Side-chain replacements in a minibinder against a bacterial diphosphokinase

The starting design was a helical minibinder of 79 residues, set against 2-amino-4-hydroxy-6-hydroxymethyldihydropteridine diphosphokinase from Gammaproteobacteria. Nothing was tested at the bench: all structures and effects on binding are computed predictions.

Target: MAQVFVGIGSSINRTKNIQLGIIALQTTFGELAISPVYESEAVGFSGGNFYNLVVSFESQLTAKQIINTLKKIELQQGRPEKAIKFAPRTLDLDLLLHDQLIDNSLDIPRAEILRNAFVLQPLADIAPQLEHPTAQKTYRQLWHDFPKDQQKLWSIETLINC

Starting design: NRKERYKKLLKQLDKYSDRNSPYKEELKKAAEKFFNSDSPEAKSDLPFAAAKFFVFLSDNGISAKEIKEQLKKFRKLLQ

Predicted starting complex, target first:
Amino acid sequence: MAQVFVGIGSSINRTKNIQLGIIALQTTFGELAISPVYESEAVGFSGGNFYNLVVSFESQLTAKQIINTLKKIELQQGRPEKAIKFAPRTLDLDLLLHDQLIDNSLDIPRAEILRNAFVLQPLADIAPQLEHPTAQKTYRQLWHDFPKDQQKLWSIETLINC
Amino acid sequence: NRKERYKKLLKQLDKYSDRNSPYKEELKKAAEKFFNSDSPEAKSDLPFAAAKFFVFLSDNGISAKEIKEQLKKFRKLLQ
């Protein structure tokens, strides 16, 4: 059994798409630990604000098997119900950690953990005492030392009923 | 026994017979494929169909506590 962490993000119909993603992950992998949800400002002209959170679960699957499963869930949730048209994807599911695995070909530990507040803060919320595999600091320490002035985010009231 | 688990899943869904929904029918179809085949497609379709149905239930007055209990029962039938 490995402890697995997955980043969840959405910028379109955010609450509903995050609910759908969480339930799909619960159905697939079992019970989840769920972080607070954070909102951050979009970068660029056409973006709305993003919601982000981190979930964790235990699994016997390999990191590659989990990545492949996450891609399938993203594709199914990103497809419009309608018409013959394809719509942009509305849900991002990213494997962040698989125990202490270091595998550069899979981008594990995911580089965004150390670069993006919208990954690090929710991760530090649910695993404050776990150490990053290469930085050898806890996520609490990493968040404390993180330069926050250039990445504004704020917690929001959770709307998740699972 | 896969046949028995499928019948139990159908009975679980019948608890919500007063909430007619295309998501329930989609979930029944995905479950039939899952329990009657080992296709990778059936395994990937079922969690999403379940998510749509359980979100529909939440939107239609089913409590978060009941949703959580029903998800646990549902997952157990898929093992």
């Amino acid at each position: 059994m490995a402890q697995v962490f997955v980043g969840i993000g959405s910028s379109i119909n955010r609450t509903k798409n995050i609910q759908l993603g969480i339930i799909a992950l619960q159905t697939t992998f079992g019970e989840l630990a769920i972080s607070p949800v954070y909102e951050s400002e979009a970068v660029g002209f056409s973006g709305g604000n993003f919601y982000n959170l981190v979930v964790s679960f235990e699994s016997q699957l390999t990191a590659k098997q989990i990545i492949n499963t996450l891609k399938k869930i993203e594709l199914q949730q990103g497809r419009p119900e309608k018409a013959i048209k394809f719509a942009p994807r509305t849900l991002d599911l990213d494997l962040l950690l698989h125990d202490q695995l270091i595998d550069n070909s899979l981008d594990i530990p995911r580089a965004e953990i150390l670069r993006n507040a919208f990954v690090l803060q929710p991760l530090a919320d649910i695993a404050p005492q776990l150490e990053h595999p290469t930085a050898q600091k806890t996520y609490r320490q990493l968040w404390h030392d993180f330069p926050k002035d250039q990445q504004k985010l704020w917690s929001i009231e959770t709307l998740i009923n699972c | 026994n896969r046949k028995e688990r499928y019948k139990k899943l159908l009975k679980q869904l019948d608890k919500y017979s007063d909430r007619n929904s295309p998501y329930k029918e989609e979930l029944k179809k995905a479950a039939e494929k899952f329990f009657n085949s080992d296709s990778p497609e059936a395994k990937s379709d079922l969690p999403f169909a379940a998510a749509k149905f359980f979100v529909f239930l939440s939107d239609n007055g089913i409590s978060a506590k009941e949703i959580k209990e029903q998800l646990k029962k549902f997952r157990k039938l898929l093992q």

The binder's third and fourth helices lay across the target helix running through Lys16, Leu20, Ile23 and Thr27. The third also reached the target's Gln76 and Gln77, and the fourth its loop residues Gly30 and Asn161. Each mutant was built on the best design so far, the incumbent, and compared with it. All replacements were in the binder.

Mutant 1. Grafting phenylalanine 54 to histidine onto the starting design loosened its predicted grip. Both rings rested on the target's Ile23, but the binder's Arg75 lost touch with Gln26. The more polar imidazole was probably a poorer partner for an aliphatic side chain.

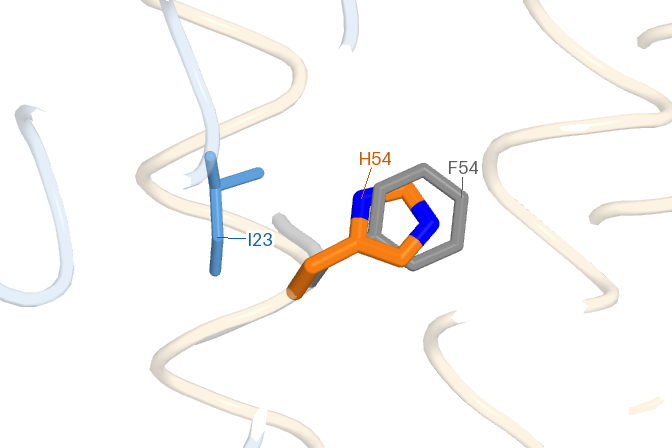
Phenylalanine 54 to histidine beside the target's Ile23, with the old side chain gray, the new one orange and target residues blue. The close-ups each come from a single predicted structure, whose polar contacts are dashed; the text counts only contacts that most of the models share.

Mutant 2. The alanine 51 to leucine variant was predicted to bind much less tightly. The alanine methyl had nestled among the target's Leu20, Ile23 and Ala24, whereas leucine yielded no reliable docking. Presumably the helices approached too closely here to admit it.

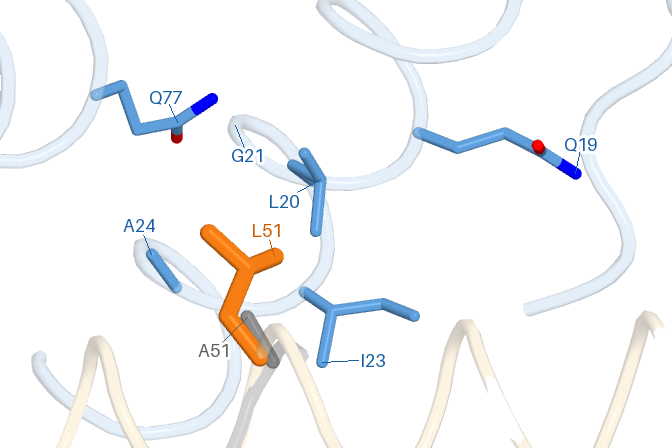
Alanine 51 to leucine, laid onto the earlier design's pose, near the target's Leu20, Ile23 and Ala24.

Mutant 3. For arginine 75 to glutamate, the computed effect on binding was unfavorable. Arginine had lain along the target's Gln26, Thr27 and Gly30; the mutant could not be placed with confidence. A carboxylate may have been unwelcome so near the target's Glu31.

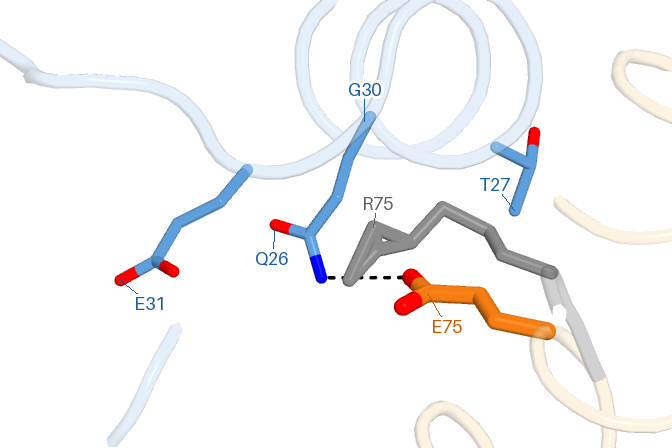
Arginine 75 to glutamate, with the target's Gln26, Thr27, Gly30 and Glu31.

Mutant 4. Changing alanine 50 to glutamate greatly weakened the modelled grip. Alanine had only grazed the target's Thr27, and with glutamate the binding geometry became uncertain. That light contact may have concealed a space too tight for a long, charged group.

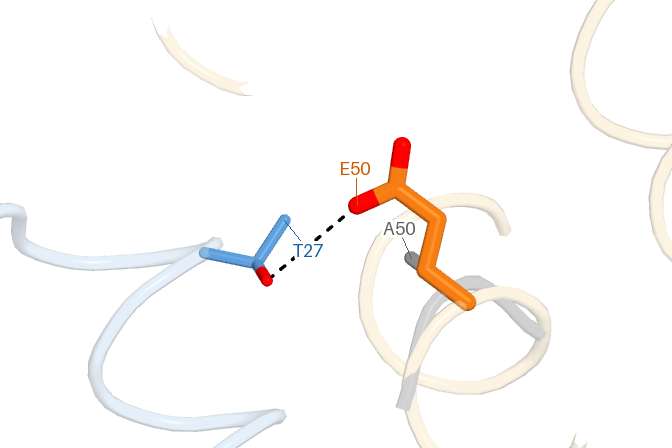
Alanine 50 to glutamate beside the target's Thr27.

Mutant 5. With tyrosine 23 to arginine and alanine 51 to valine, the binder was expected to hold far less tightly. Its Tyr23 had made no consistent target contact, Ala51 had sat against Leu20, Ile23 and Ala24, and no dependable complex emerged. Crowding by valine would fit the leucine result, although the two replacements could not be separated.

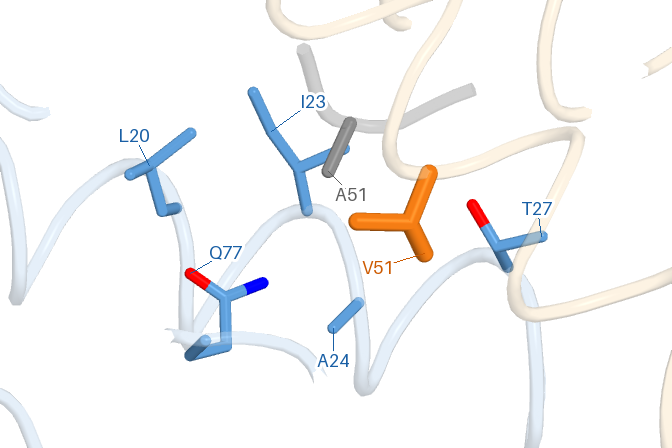
Alanine 51 to valine, with the target's Leu20, Ile23 and Ala24.

Mutant 6. Aspartate 59 to glutamate had a favorable effect on predicted binding, and this mutant became the incumbent. Both acids formed a salt bridge with the target's Lys16, while the binder's Ala64 eased away from Asn161. The extra methylene perhaps let the charges meet with less strain.

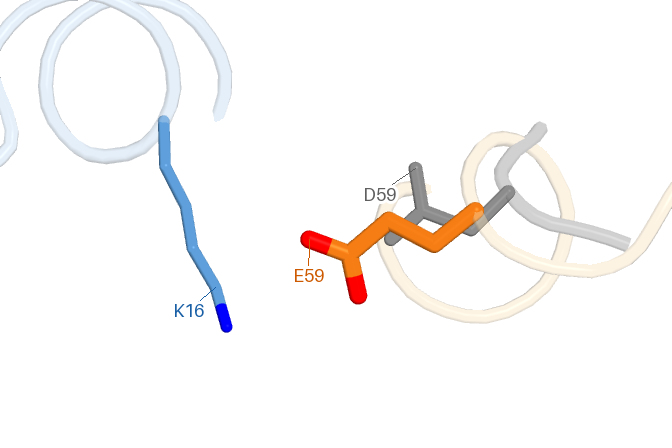
Aspartate 59 to glutamate opposite the target's Lys16.

Mutant 7. Introducing valine 55 to histidine sharply loosened the computed grip. Histidine met the same target residues as valine, Lys16, Gln19 and Leu20, but the Glu59 salt bridge broke and the binder's Lys68 left Cys162. New contacts from its Ala64 to Asn161 and Phe74 to Thr27 did not compensate. The larger ring may have nudged the helix out of position.

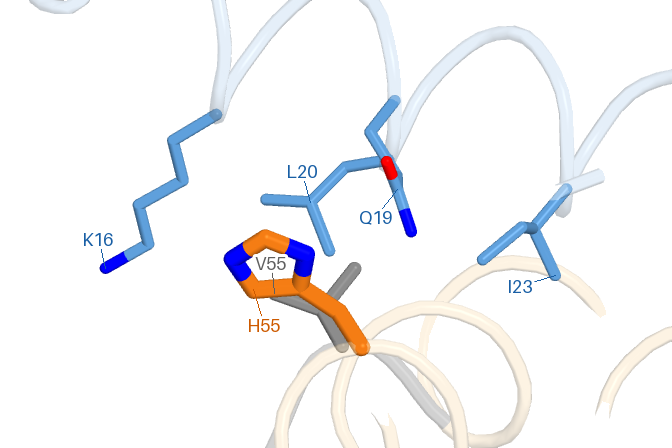
Valine 55 to histidine among the target's Lys16, Gln19 and Leu20.

Mutant 8. The alanine 51 to tryptophan variant was predicted to bind far more weakly. Where a methyl had fitted against the target's Leu20, Ile23 and Ala24, the indole left no credible arrangement. Every enlargement here had fared badly, suggesting a strict limit on size.

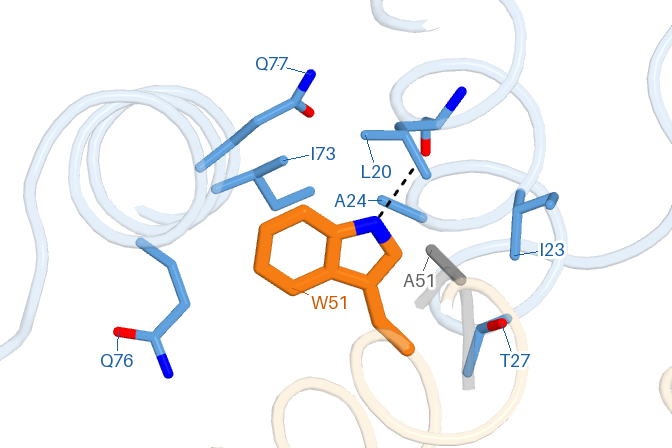
Alanine 51 to tryptophan, with the target's Leu20, Ile23, Ala24 and Gln77.

Mutant 9. Together, leucine 71 to asparagine and arginine 75 to aspartate were strongly unfavorable for modelled binding. Leucine had covered the target's Ile23 and Cys162, and arginine its Gln26 and Gly30; the mutant found no convincing placement. Lost hydrophobic cover, another acid near Glu31, or both could have been responsible.

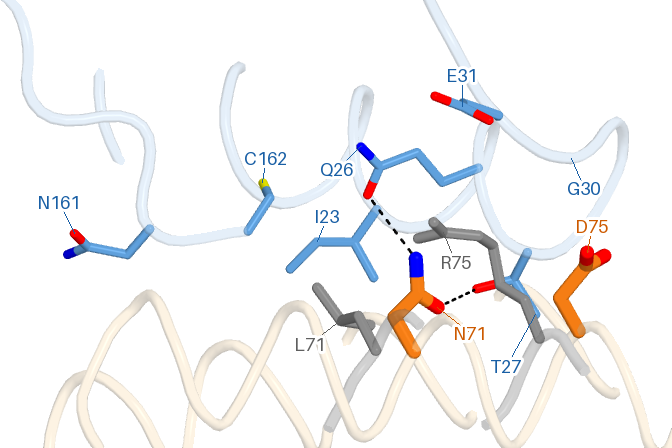
Leucine 71 to asparagine and arginine 75 to aspartate, with the target's Ile23, Gln26, Gly30, Glu31 and Cys162.

Mutant 10. Adding alanine 50 to lysine and lysine 68 to isoleucine greatly reduced the predicted hold. Ala50 had brushed the target's Ile23 and Thr27, and Lys68 had leaned on Cys162. The new complex was too uncertain to read. Poor results with either charge at position 50 hinted at crowding, but isoleucine may have contributed.

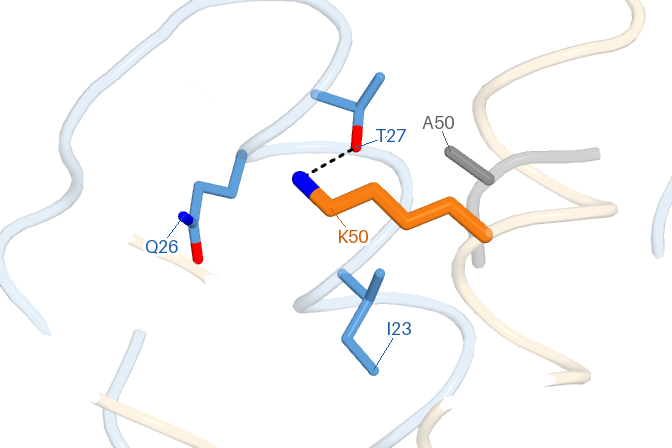
Alanine 50 to lysine near the target's Ile23, Gln26 and Thr27.

Mutant 11. The variant with alanine 64 to serine and lysine 68 to tyrosine was expected to bind less tightly. Serine, like alanine, scarcely reached the target's Asn161. Tyrosine only skimmed Glu31 and Cys162, where lysine had packed against the cysteine, although the binder's Phe74 gained contact with Thr27. The rigid ring may have followed this edge less well, but its effect was not isolated.

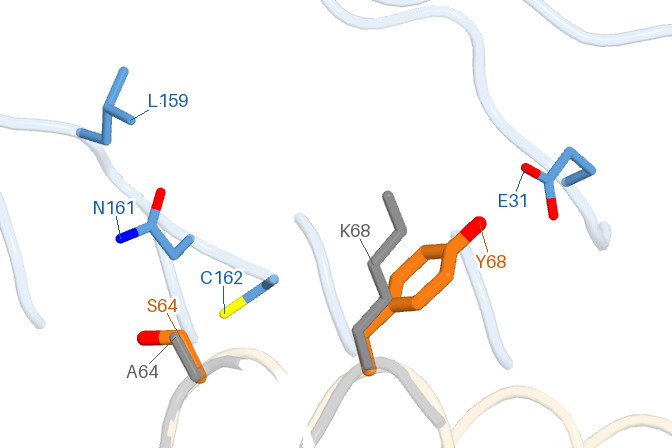
Lysine 68 to tyrosine and alanine 64 to serine, with the target's Glu31, Asn161 and Cys162.

Mutant 12. The computed effect of glutamine 12 to leucine with arginine 75 to valine was strongly favorable, and both passed into the new incumbent. Neither residue at position 12 touched the target consistently. Valine kept arginine's contacts with the target's Gln26 and Gly30 and added Thr27. The binder's Leu71 now reached Gln26, and Phe74 and Leu78 reached Thr27, which Pro47 released. A compact nonpolar residue plausibly let the fourth helix settle closer, though Leu12 could have helped through the binder's own fold.

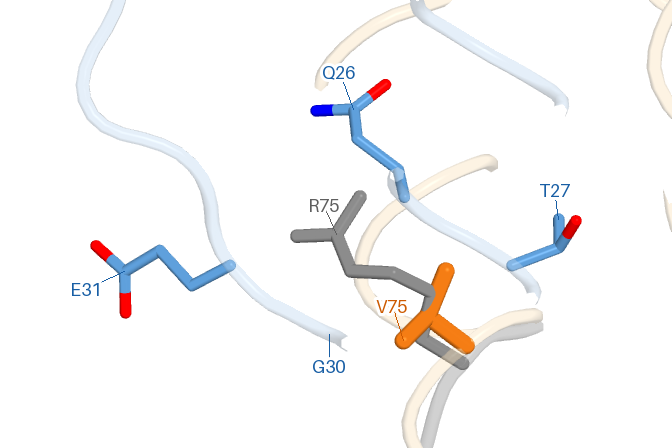
Arginine 75 to valine, with the target's Gln26, Thr27 and Gly30.

Mutant 13. Phenylalanine 74 to isoleucine markedly loosened the predicted grip. The ring had rested on the target's Thr27, whereas isoleucine made no lasting target contact. The binder's Phe48 left Leu20, while its Asp45 and Ser58 gained hydrogen bonds to Gln76 and Asn161, and Pro47 met Thr28. This shuffling suggested that the ring had helped seat the helices.

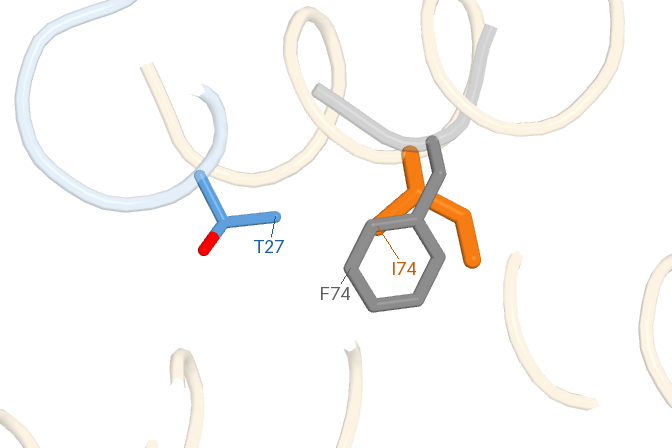
Phenylalanine 74 to isoleucine beside the target's Thr27.

Mutant 14. The valine 75 to tyrosine variant was modelled as the weaker binder. Tyrosine retained the target's Thr27 and Gly30 but traded Gln26 for Phe29. The binder's Leu71 and Leu78 lost Gln26 and Thr27 respectively, while the third helix gained contacts with Ala24, Thr27 and Gln76. The bulky ring probably propped the fourth helix away.

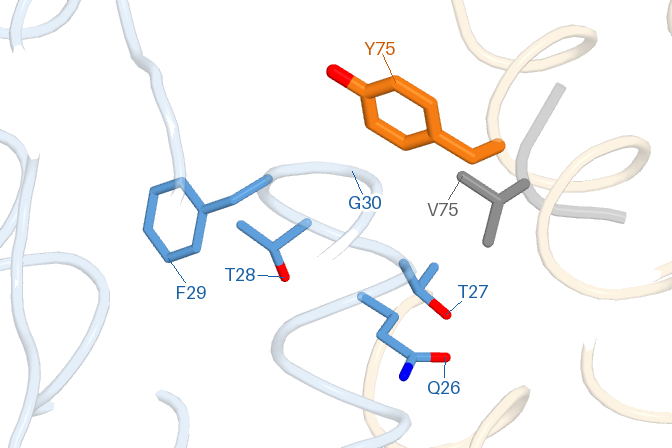
Valine 75 to tyrosine, with the target's Gln26, Thr27, Phe29 and Gly30.

Mutant 15. Leucine 71 to serine was highly unfavorable for predicted binding. Leucine had packed against the target's Ile23 and Gln26; serine offered just a hydrogen bond to Gln26. The binder's Phe48 and Leu78 lost Leu20 and Thr27, while Pro47 and Ala51 picked up Thr27 and Ala24. An exposed hydrogen bond seemed poor payment for uncovering Ile23.

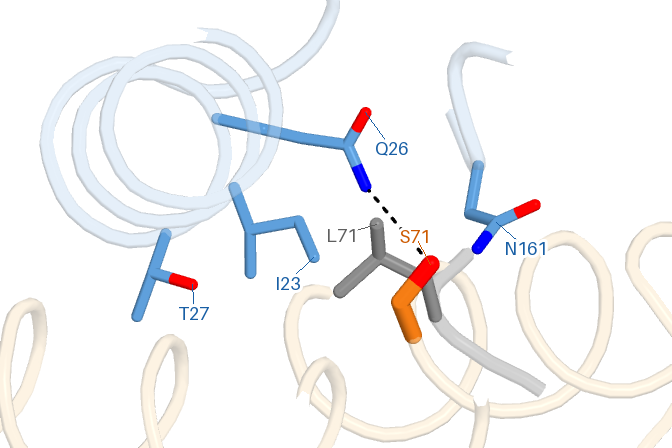
Leucine 71 to serine, with the target's Ile23 and Gln26.

Mutant 16. Grafting on phenylalanine 48 to histidine improved the computed grip, and the replacement was kept. Histidine gave up the target's Leu20 but still lay against Gln76 and Gln77, adding a hydrogen bond to the Gln76 backbone. The binder's Pro47 regained Thr27 as Phe74 and Val75 lost it, and Leu71 left Gln26. A ring able to hydrogen-bond apparently suited this polar corner.

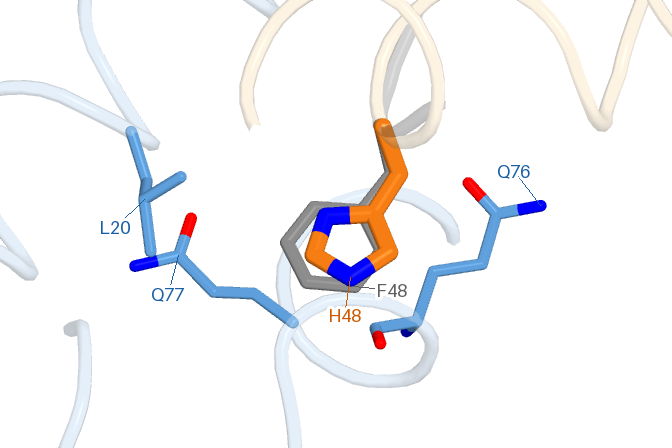
Phenylalanine 48 to histidine, with the target's Leu20, Gln76 and Gln77.

That mutant was the best overall, carrying Leu12, His48, Glu59 and Val75. Its interface was confidently modelled, and its predicted binding far exceeded that of the start.

Final design: NRKERYKKLLKLLDKYSDRNSPYKEELKKAAEKFFNSDSPEAKSDLPHAAAKFFVFLSENGISAKEIKEQLKKFVKLLQ

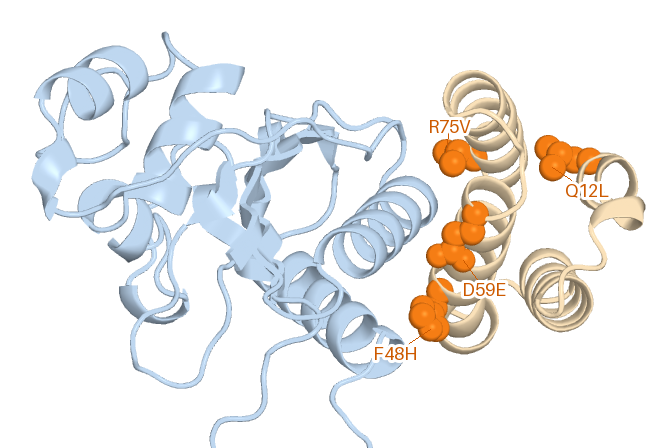
The final complex, with the target pale blue, the binder pale orange and side chains that differ from the start as orange spheres.

Against this target, the predictions favored close nonpolar packing along the helix bearing Leu20, Ile23 and Thr27. On the binder, that meant alanine at 51, valine at 55, leucine at 71 and a compact residue at 75, where valine was tested only alongside Leu12. Pro47 and Leu78 covered the target's Thr27. Alanine was preferred at 50 and phenylalanine at 54 and 74, although none was a main contact in the final model. At the ends of the patch, the models favored polar partners: glutamate at 59 for the target's Lys16, and histidine at 48 for the Gln76 backbone. They disfavored bulk at 51, long charged side chains at 50, histidine at 55, acids or tyrosine at 75, and polar residues over the target's Ile23.